Side-chain substitutions in an antibody Fv designed against an EfeO-type cupredoxin-like protein

The target was a bacterial EfeO-type cupredoxin-like domain-containing protein, with the sequence: MRNRFLPLFAALAIVGNVHAATPEAALAIKNHQFEPSELRVPAGQRIKLVVHNQDNTAEEFESHKMNREKVIPGGAKATIYIGPLKPGRYEFFGEYNEATAKGVVIAE

The starting binder was an antibody Fv, with the sequences: VH: QVQLVQSGAEVKKPGSSVKVSCKASGYIFAYHRLSWVRQAPGQGLEYLGYIEPEDGSANYNDKFKGRVTITADKSTSTAYMELSSLRSEDTAVYYCARLSSSDGERFSGVWGQGTMVTVSS VL: DVVMTQSPLSLPVTLGQPASISCRSSQSLQNSDGTNFLYWFQQRPGQSPRRLIYKGSNRDSGVPDRFSGSGSGTDFTLKISRVEAEDVGVYYCMQKYGTLITFGQGTKLEIK

Backbone model:
């Protein structure tokens, strides 16, 4: 039943009586860039961010506004928990490739 | 204010192990790498490695060939550095430190007070 | 490993005069966007080190403006425009490029 399971990943999911799960978002690092560069997440909730570094060199996810830093070895996946975030825009970048590896988390 | 408070001085025999603790306060312990650095008497600084407390992953300077183990206990906001198979050249002051690279965490250059470990036969 | 070489290792300076400390790395610390992963620390006698400069030239909050960092790539300089008595100590450069942090040997600054 499609109506019963119509939560959007970035939307406030009023899905009735299922167990609340930590919303999950995905990022990739490829060619020293984050994909996607814009990530929408629900405000007021802890978010499980899974980052897959598809480059063969290390990168560091970093955000001053989210008070987060995490080194992700080349080829590895890492889980980074963020929030709960107030509604707003939260810039992040790759510490080792700051000019190209940029993005923003939008909490709404 | 960010603080790192370390355990007290230790005197050890060669071949034994030492475990130094570092209790953090004033920030979210799980969210930030914590590094370990040592300084032999009259010598410079030597990097040992770091821990990412959120998931317990650690990275080590290969020079120590698996003799160093860095761990963290999120429930007590405490990191530990254990050095095994001690030798006399391991005599040093051992520091925990936040060695962040950017200004967004203005106090990220915070160091513990140091723990003197003396290895003597 | 990235080898960090400081010079001089001993630096006697007259109060009120400038001081200059060189740090050279065995490989470039500069990323493609021009960022230099080079840091300067001060260790006063009997104290833990404290950071003075991050990313080559950025002064930490609370660090007097007589301290400045410059350079890029493999050659970096810490300058103190007018040395004060409280500046006595050992100065270290540090690189945080890649996964392994390394330090220079240290430069001991003394008042002569």
């Amino acid at each position: 039943m499609r109506n019963r399971f119509l939560p959007l990943f970035a939307a406030l999911a009023i899905v009735g009586n299922v167990h609340a799960a930590t919303p999950e978002a995905a990022l990739a690092i490829k060619n020293h860039q984050f994909e996607p560069s814009e990530l929408r997440v629900p405000a007021g909730q802890r978010i499980k961010l899974v980052v897959h570094n598809q480059d063969n060199t290390a990168e560091e996810f970093e955000s001053h506004k989210m008070n987060r830093e995490k080194v992700i070895p080349g080829g590895a996946k890492a889980t980074i928990y963020i929030g709960p975030l107030k509604p707003g825009r939260y810039e992040f970048f790759g510490e080792y490739n700051e000019a190209t590896a940029k993005g923003v988390v939008i909490a709404e | 204010q960010v603080q790192l408070v370390q355990s007290g001085a230790e005197v050890k025999k060669p071949g034994s192990s030492v475990k130094v603790s570092c209790k953090a306060s004033g920030y979210i312990f799980a969210y930030h790498r914590l590094s370990w650095v040592r300084q032999a008497p009259g010598q410079g600084l030597e990097y040992l490695g770091y821990i990412e407390p959120e998931d317990g992953s650690a990275n080590y300077n290969d020079k120590f060939k698996g003799r160093v183990t860095i761990t963290a206990d999120k429930s007590t906001s405490t990191a530990y550095m254990e050095l095994s198979s001690l030798r006399s050249e391991d005599t040093a002051v051992y520091y925990c430190a936040r060695l962040s690279s950017s200004d967004g965490e203005r106090f990220s250059g915070v160091w513990g007070q140091g723990t003197m470990v003396t290895v003597s036969s | 490993d990235v080898v960090m070489t400081q010079s001089p290792l001993s630096l006697p300076v007259t109060l009120g005069q400038p001081a200059s400390i060189s740090c050279r790395s065995s490989q470039s610390l500069q990323n493609s966007d021009g960022t230099n992963f080079l840091y300067w620390f001060q260790q006063r006698p009997g104290q833990s080190p404290r950071r003075l400069i991050y990313k080559g030239s950025n002064r930490d909050s609370g660090v007097p403006d007589r301290f400045s960092g410059s350079g890029s790539g493999t050659d970096f300089t810490l300058k103190i425009s007018r040395v004060e008595a409280e500046d006595v100590g050992v100065y270290y450069c540090m690189q945080k490029y890649g996964t392994l942090i390394t330090f220079g040997q240290g430069t001991k600054l003394e008042i002569k």

The site was a highly charged patch of target strands and loops. The heavy chain met the strands, pairing its R33 with target E60, its E54 with target R68 and its D55 with target K70. The light chain covered target E95 to A99, with its F37 lying against target E95 and Y96.

All structures, and all gains or losses of binding, were computed rather than measured. Each mutant was built on the best design so far, called the template, and compared with it. Residues are numbered sequentially along each chain, not by an antibody convention.

1. Heavy-chain G104T replaced a CDR-H3 glycine whose backbone hydrogen-bonded to target H64. The substitution was predicted to leave binding about unchanged. The threonine made no lasting target contact, and light-chain K55 lost its salt bridge to target E98, which suggested that neither lost interaction was essential. The starting design remained the template.

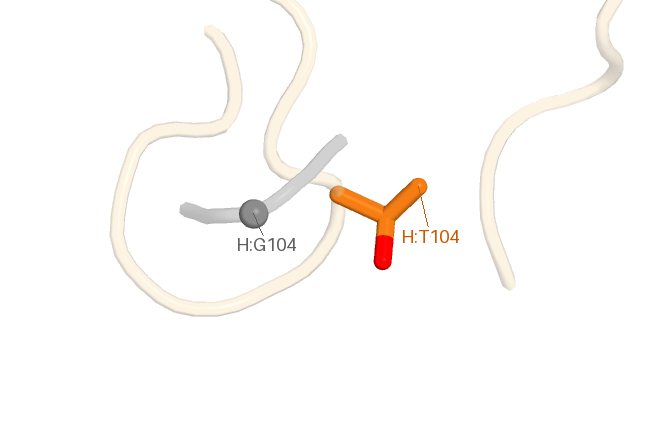
Heavy-chain G104T, with the old binder laid onto the new pose, the old residue gray and the new orange; target residues, blue in other close-ups, are too distant to be drawn. In every panel, a dashed line is a polar contact in that particular model; the text goes by what most predictions agree on, which may be fewer bonds.

2. Heavy-chain E54R was combined with light-chain G98V. The glutamate had paired with target R68 and rested on target Y81, while the glycine backbone had hydrogen-bonded to target Y96. The predicted consequence was far worse binding, and the pair was dropped. The complex could not be modelled reliably. Arginine may have been repelled by target R68 and K70, or valine may have distorted CDR-L3, but the two effects could not be separated.

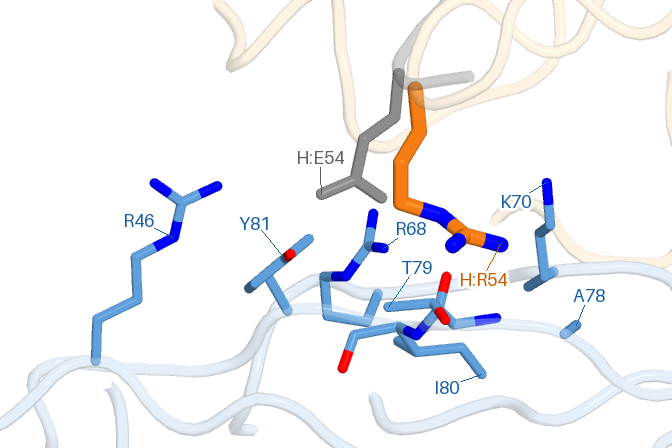
Heavy-chain E54R, laid onto the earlier design's pose, near target R46, R68, K70 and Y81.

3. Light-chain T99I altered a CDR-L3 threonine that only grazed target A58. Once it was made, the computed interaction was about as strong as before. Isoleucine packed against target V71 and P73, a nonpolar surface suited to it, but heavy-chain Y31 lost its backbone hydrogen bond to target R68. Gain and loss may have cancelled, and the template was unchanged.

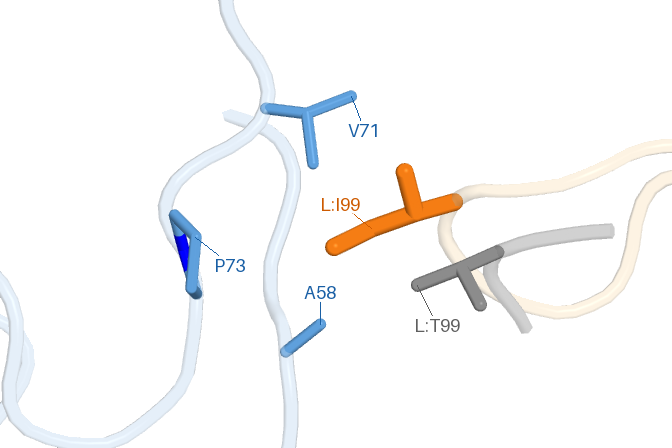
Light-chain T99I beside target A58, V71 and P73.

4. Light-chain K96Q was paired with light-chain T99I. The lysine had made glancing contact with target E60 and Y96, and the threonine with target A58. This mutant gained predicted affinity and became the template. Isoleucine again covered target V71 and P73, while glutamine only brushed target Y96. Heavy-chain H32 and S102 gained hydrogen bonds to target E69, and that serine also packed against target E62. The heavy-chain Y31 bond to target R68 and the light-chain K55 bridge to target E98 were lost. Since T99I alone had been neutral, K96Q appeared to make the difference, by itself or with the isoleucine, perhaps by letting the heavy-chain loops settle against the target.

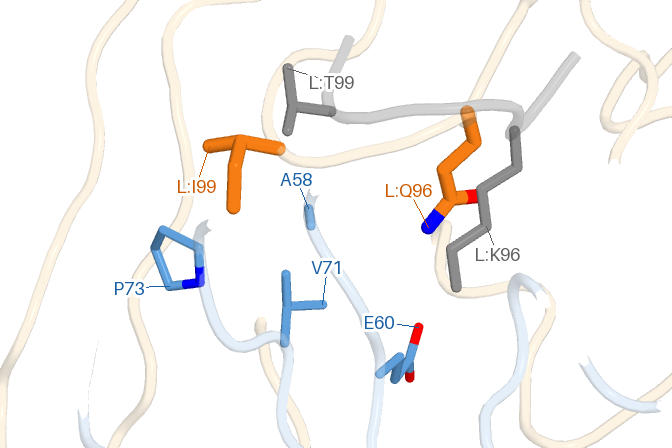
Light-chain K96Q and T99I with target A58, E60, V71 and P73.

5. Heavy-chain S57D changed a CDR-H2 serine that lay just within reach of target K70. With aspartate in place, predicted binding stayed level, and the substitution was not kept. Despite its complementary charge, the aspartate formed no salt bridge, probably because it was too peripheral. Heavy-chain E52 gained a hydrogen bond to the backbone of target V71, while heavy-chain S102 lost its packing against target E62.

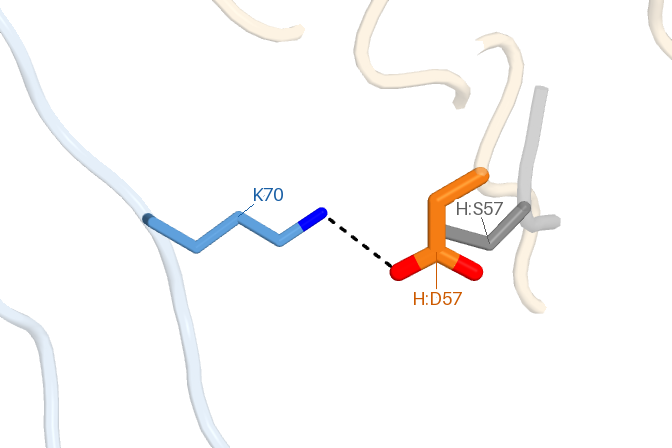
Heavy-chain S57D beside target K70.

6. Heavy-chain I28L exchanged a CDR-H1 isoleucine, in marginal contact with target N67, for its isomer. The prediction was reduced binding, so isoleucine stayed. Leucine packed more fully against target N67, but heavy-chain S102 lost both its packing against target E62 and its hydrogen bond to target E69. The local gain was apparently outweighed by these losses in CDR-H3.

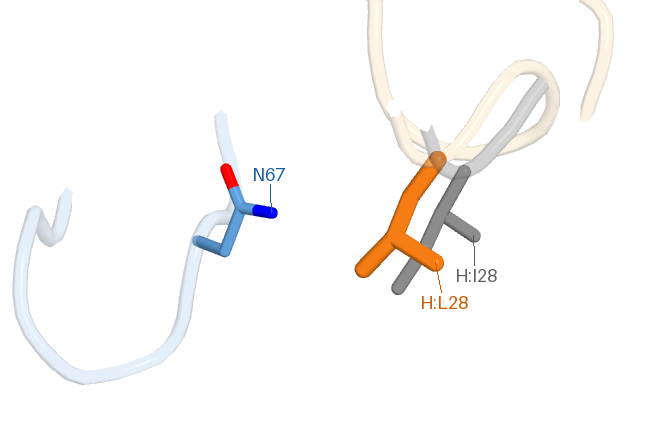
Heavy-chain I28L beside target N67.

7. Heavy-chain Y31M and E54G changed two neighbours of target R68. The tyrosine had lain against that arginine, and the glutamate had formed a salt bridge with it while also touching target Y81. Together they were predicted to weaken binding greatly, and neither was retained. No dependable binding orientation emerged. Removing both an aromatic ring and a countercharge probably left target R68 poorly held, although the share of each was unknown.

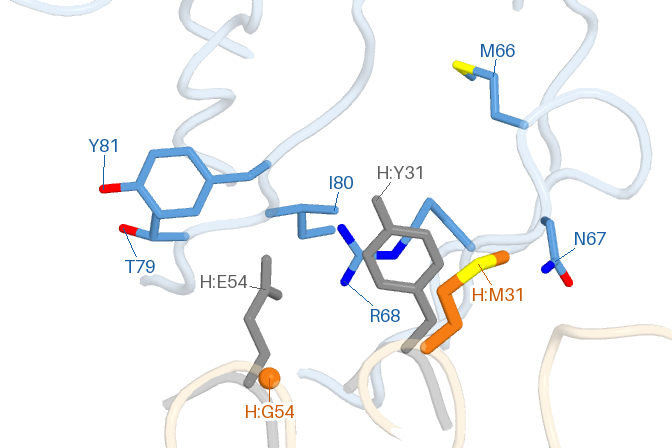
Heavy-chain Y31M and E54G, laid onto the earlier design's pose, near target N67, R68 and Y81.

8. Heavy-chain S100L and light-chain G98L replaced a serine hydrogen-bonded to target E69 and the glycine whose backbone bonded to target Y96. Computed binding worsened sharply, and the template stood. The placement of the Fv was too uncertain for contacts to be assigned. Leucine lacks the serine hydroxyl and the backbone freedom of glycine, and its bulk may have crowded either position.

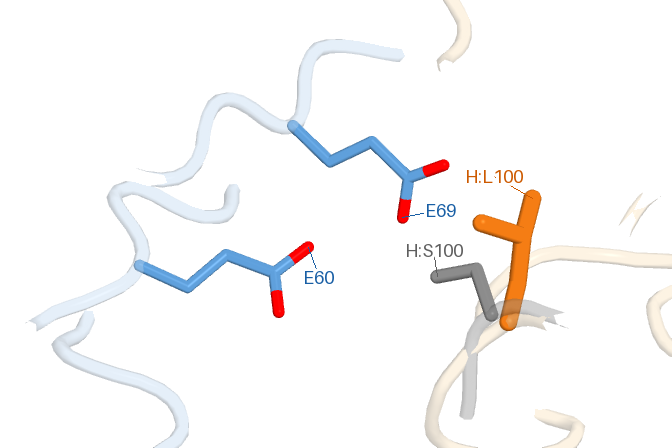
Heavy-chain S100L with target E60 and E69.

9. Heavy-chain D55Q was combined with heavy-chain S102K. The aspartate had paired with target K70, and the serine had hydrogen-bonded to target E60, E62 and E69. Once both were replaced, the predicted interaction was severely undermined, and the mutant was set aside. It gave no trustworthy model of the complex. Lysine complemented the glutamates in charge but may have been too long for the space among them. Loss of the aspartate's charge could equally have been responsible.

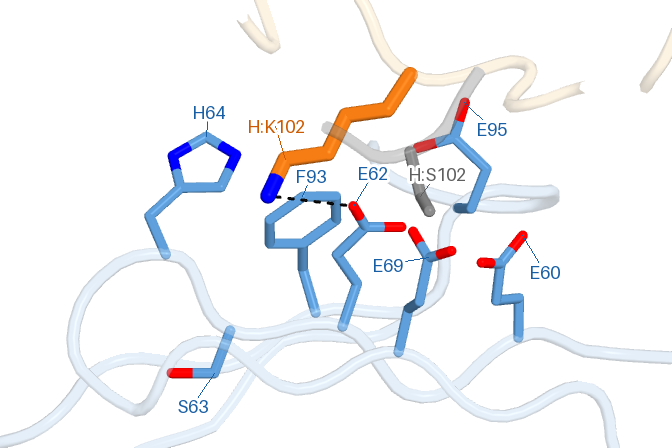
Heavy-chain S102K among target E60, E62, H64, E69 and E95.

10. Light-chain F37W enlarged the CDR-L1 ring that lay against target E95 and Y96. The mutant suffered a large loss of predicted affinity, and phenylalanine was kept. The Fv could no longer be placed on the target with confidence. Here a single substitution was responsible, most likely because the larger indole did not fit where the phenyl ring had.

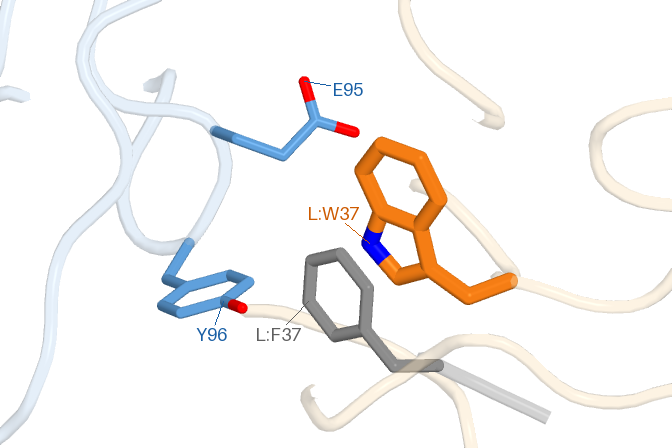
Light-chain F37W beside target E95 and Y96.

11. Heavy-chain E52D was made together with heavy-chain G104T. In this template the glutamate only skirted target E69, K70 and V71, and the glycine had no persistent contact. With both in place, predicted binding rose greatly, and the mutant became the template. The aspartate formed a salt bridge with target K70, while the threonine lightly touched target H64. In the heavy chain, E54 also gained a bridge to target K70, R33 packed against target V71, and S101 against target Y96. A shorter side chain at position 52 plausibly let CDR-H2 close around the lysine. The neutral result of mutant 1 pointed toward E52D, but that substitution was never tested alone.

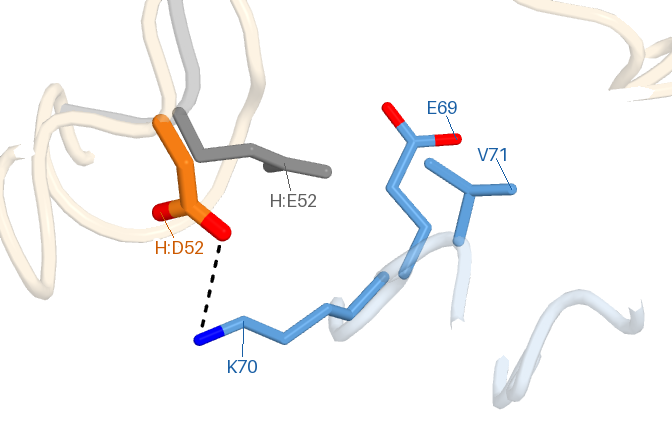
Heavy-chain E52D with target E69, K70 and V71.

12. Heavy-chain Y31D and R33Y both fell in CDR-H1. The tyrosine had covered target N67 and R68, and the arginine had paired with target E60 and touched target V71. The prediction was much reduced binding, and both were discarded. The aspartate scarcely reached target N67 and R68. The new tyrosine packed against target K70 and bonded to the backbone of target V71, but the bridge to E60 was gone. Heavy-chain H32 lost hold of target E69, and heavy-chain E54 traded target R68 for R46, which also lay near the like charge of heavy-chain K74. The pair seemed to have shifted the whole charge network.

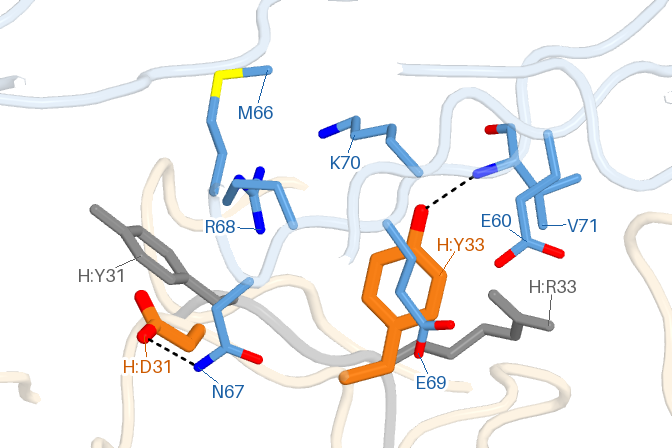
Heavy-chain Y31D and R33Y with target E60 and the stretch from M66 to V71.

13. Heavy-chain D52N and light-chain D33K replaced two aspartates. The first had paired with target K70, and the second had packed against target E98 and A99 and bonded to their backbone. The combination was predicted to leave binding much the same and was not carried forward. Asparagine still packed against target K70, and lysine formed a salt bridge with target E98. Heavy-chain S101 lost contact with target Y96, and light-chain N31 moved its hydrogen bond to the backbone of target E95. Length may therefore have mattered more than charge at heavy-chain position 52, unless the new bridge simply offset the lost one.

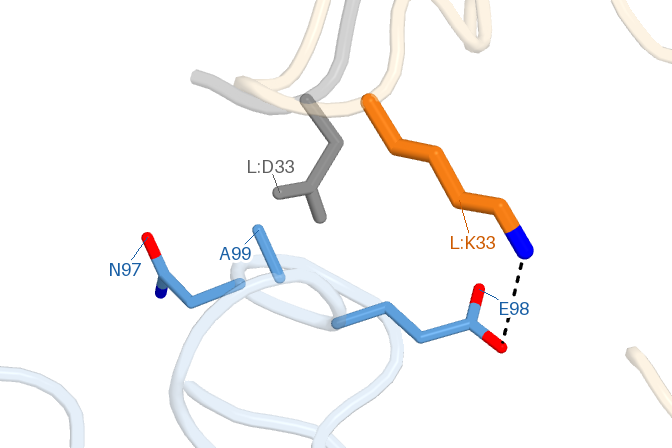
Light-chain D33K beside target N97, E98 and A99.

14. Heavy-chain S108R changed a CDR-H3 serine that had no stable contact with the target. Computed binding improved, and the mutant became the template. The arginine made no stable contact either. Elsewhere, heavy-chain Y50 and E54 gained packing against target V71 and K70, respectively, heavy-chain S101 moved from target Y96 to E95, and light-chain N31 lost its packing against target Y96. Direct contacts did not explain the gain, which may have come from a change in loop shape or from longer-range attraction to the target's glutamates.

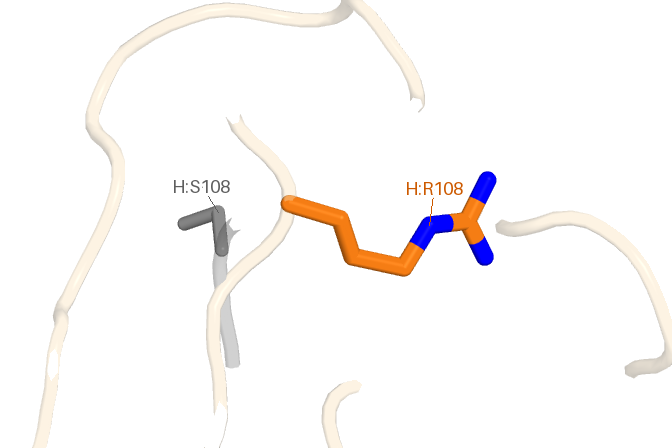
Heavy-chain S108R, with no target residue near enough to be drawn.

15. Heavy-chain S101Y and light-chain Q96F replaced a serine lying against target E95 and a glutamine at the edge of target Y96. With the two rings in place, predicted binding fell, and the template was retained. The tyrosine hydrogen-bonded to target E60 and packed against target E60, E95 and Y96, while the phenylalanine only grazed that Y96. However, heavy-chain E54, R106 and F107 lost their packing against target K70, N67 and E62, respectively. Bulk added at either position may have displaced these contacts.

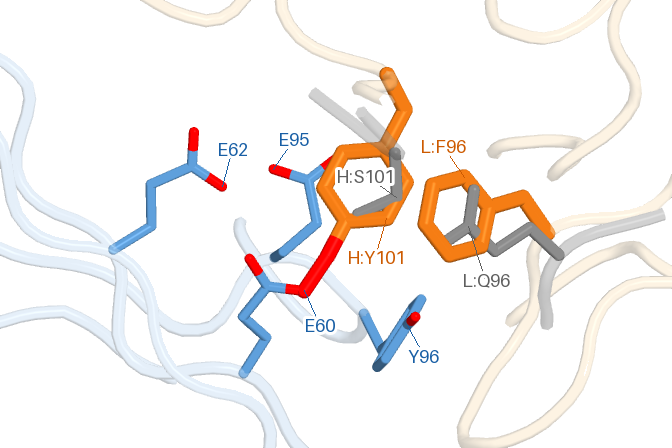
Heavy-chain S101Y and light-chain Q96F with target E60, E62, E95 and Y96.

The best design overall was mutant 14, which carried heavy-chain E52D, G104T and S108R and light-chain K96Q and T99I. Its interface was modelled with confidence, and its predicted binding was far better than that of the starting Fv.

Its sequences were: VH: QVQLVQSGAEVKKPGSSVKVSCKASGYIFAYHRLSWVRQAPGQGLEYLGYIDPEDGSANYNDKFKGRVTITADKSTSTAYMELSSLRSEDTAVYYCARLSSSDTERFRGVWGQGTMVTVSS VL: DVVMTQSPLSLPVTLGQPASISCRSSQSLQNSDGTNFLYWFQQRPGQSPRRLIYKGSNRDSGVPDRFSGSGSGTDFTLKISRVEAEDVGVYYCMQQYGILITFGQGTKLEIK

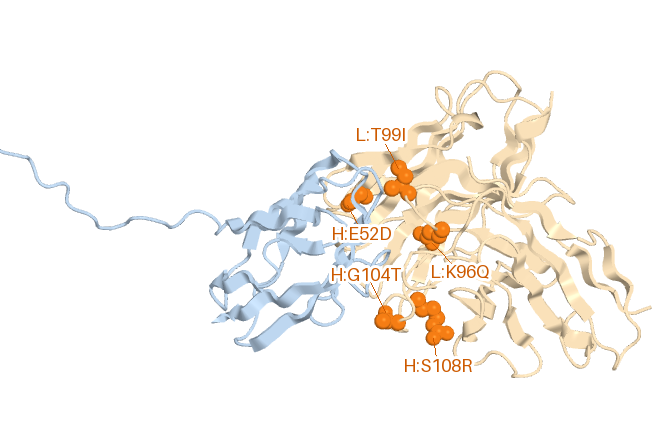
The whole final complex, with the target pale blue, the binder pale orange and the side chains that differ from the start as orange spheres.

Against the basic part of this target, R68 and K70, the predictions favored an acidic CDR-H2, with heavy-chain E54 and D55 and a short polar residue at position 52, aspartate or possibly asparagine. Against target E60, E62 and E69 they favored heavy-chain R33 for a salt bridge, H32 and S102 for hydrogen bonds, and small side chains at positions 100 to 102. The rings of heavy-chain Y31 and F107 supplied packing around target N67 and R68, and arginine was preferred to serine at heavy-chain position 108, outside the contact surface.

In the light chain, the predictions favored F37 and G98 against target Y96, along with glutamine at position 96 combined with a nonpolar I99 over target A58, V71 and P73. They disfavored tryptophan at light-chain position 37 and leucine at heavy-chain position 28. On the less direct evidence of paired substitutions, they also disfavored removing the charges of heavy-chain R33, E54 and D55 or the ring of Y31, and adding bulk at light-chain G98 or the heavy-chain serines from 100 to 102.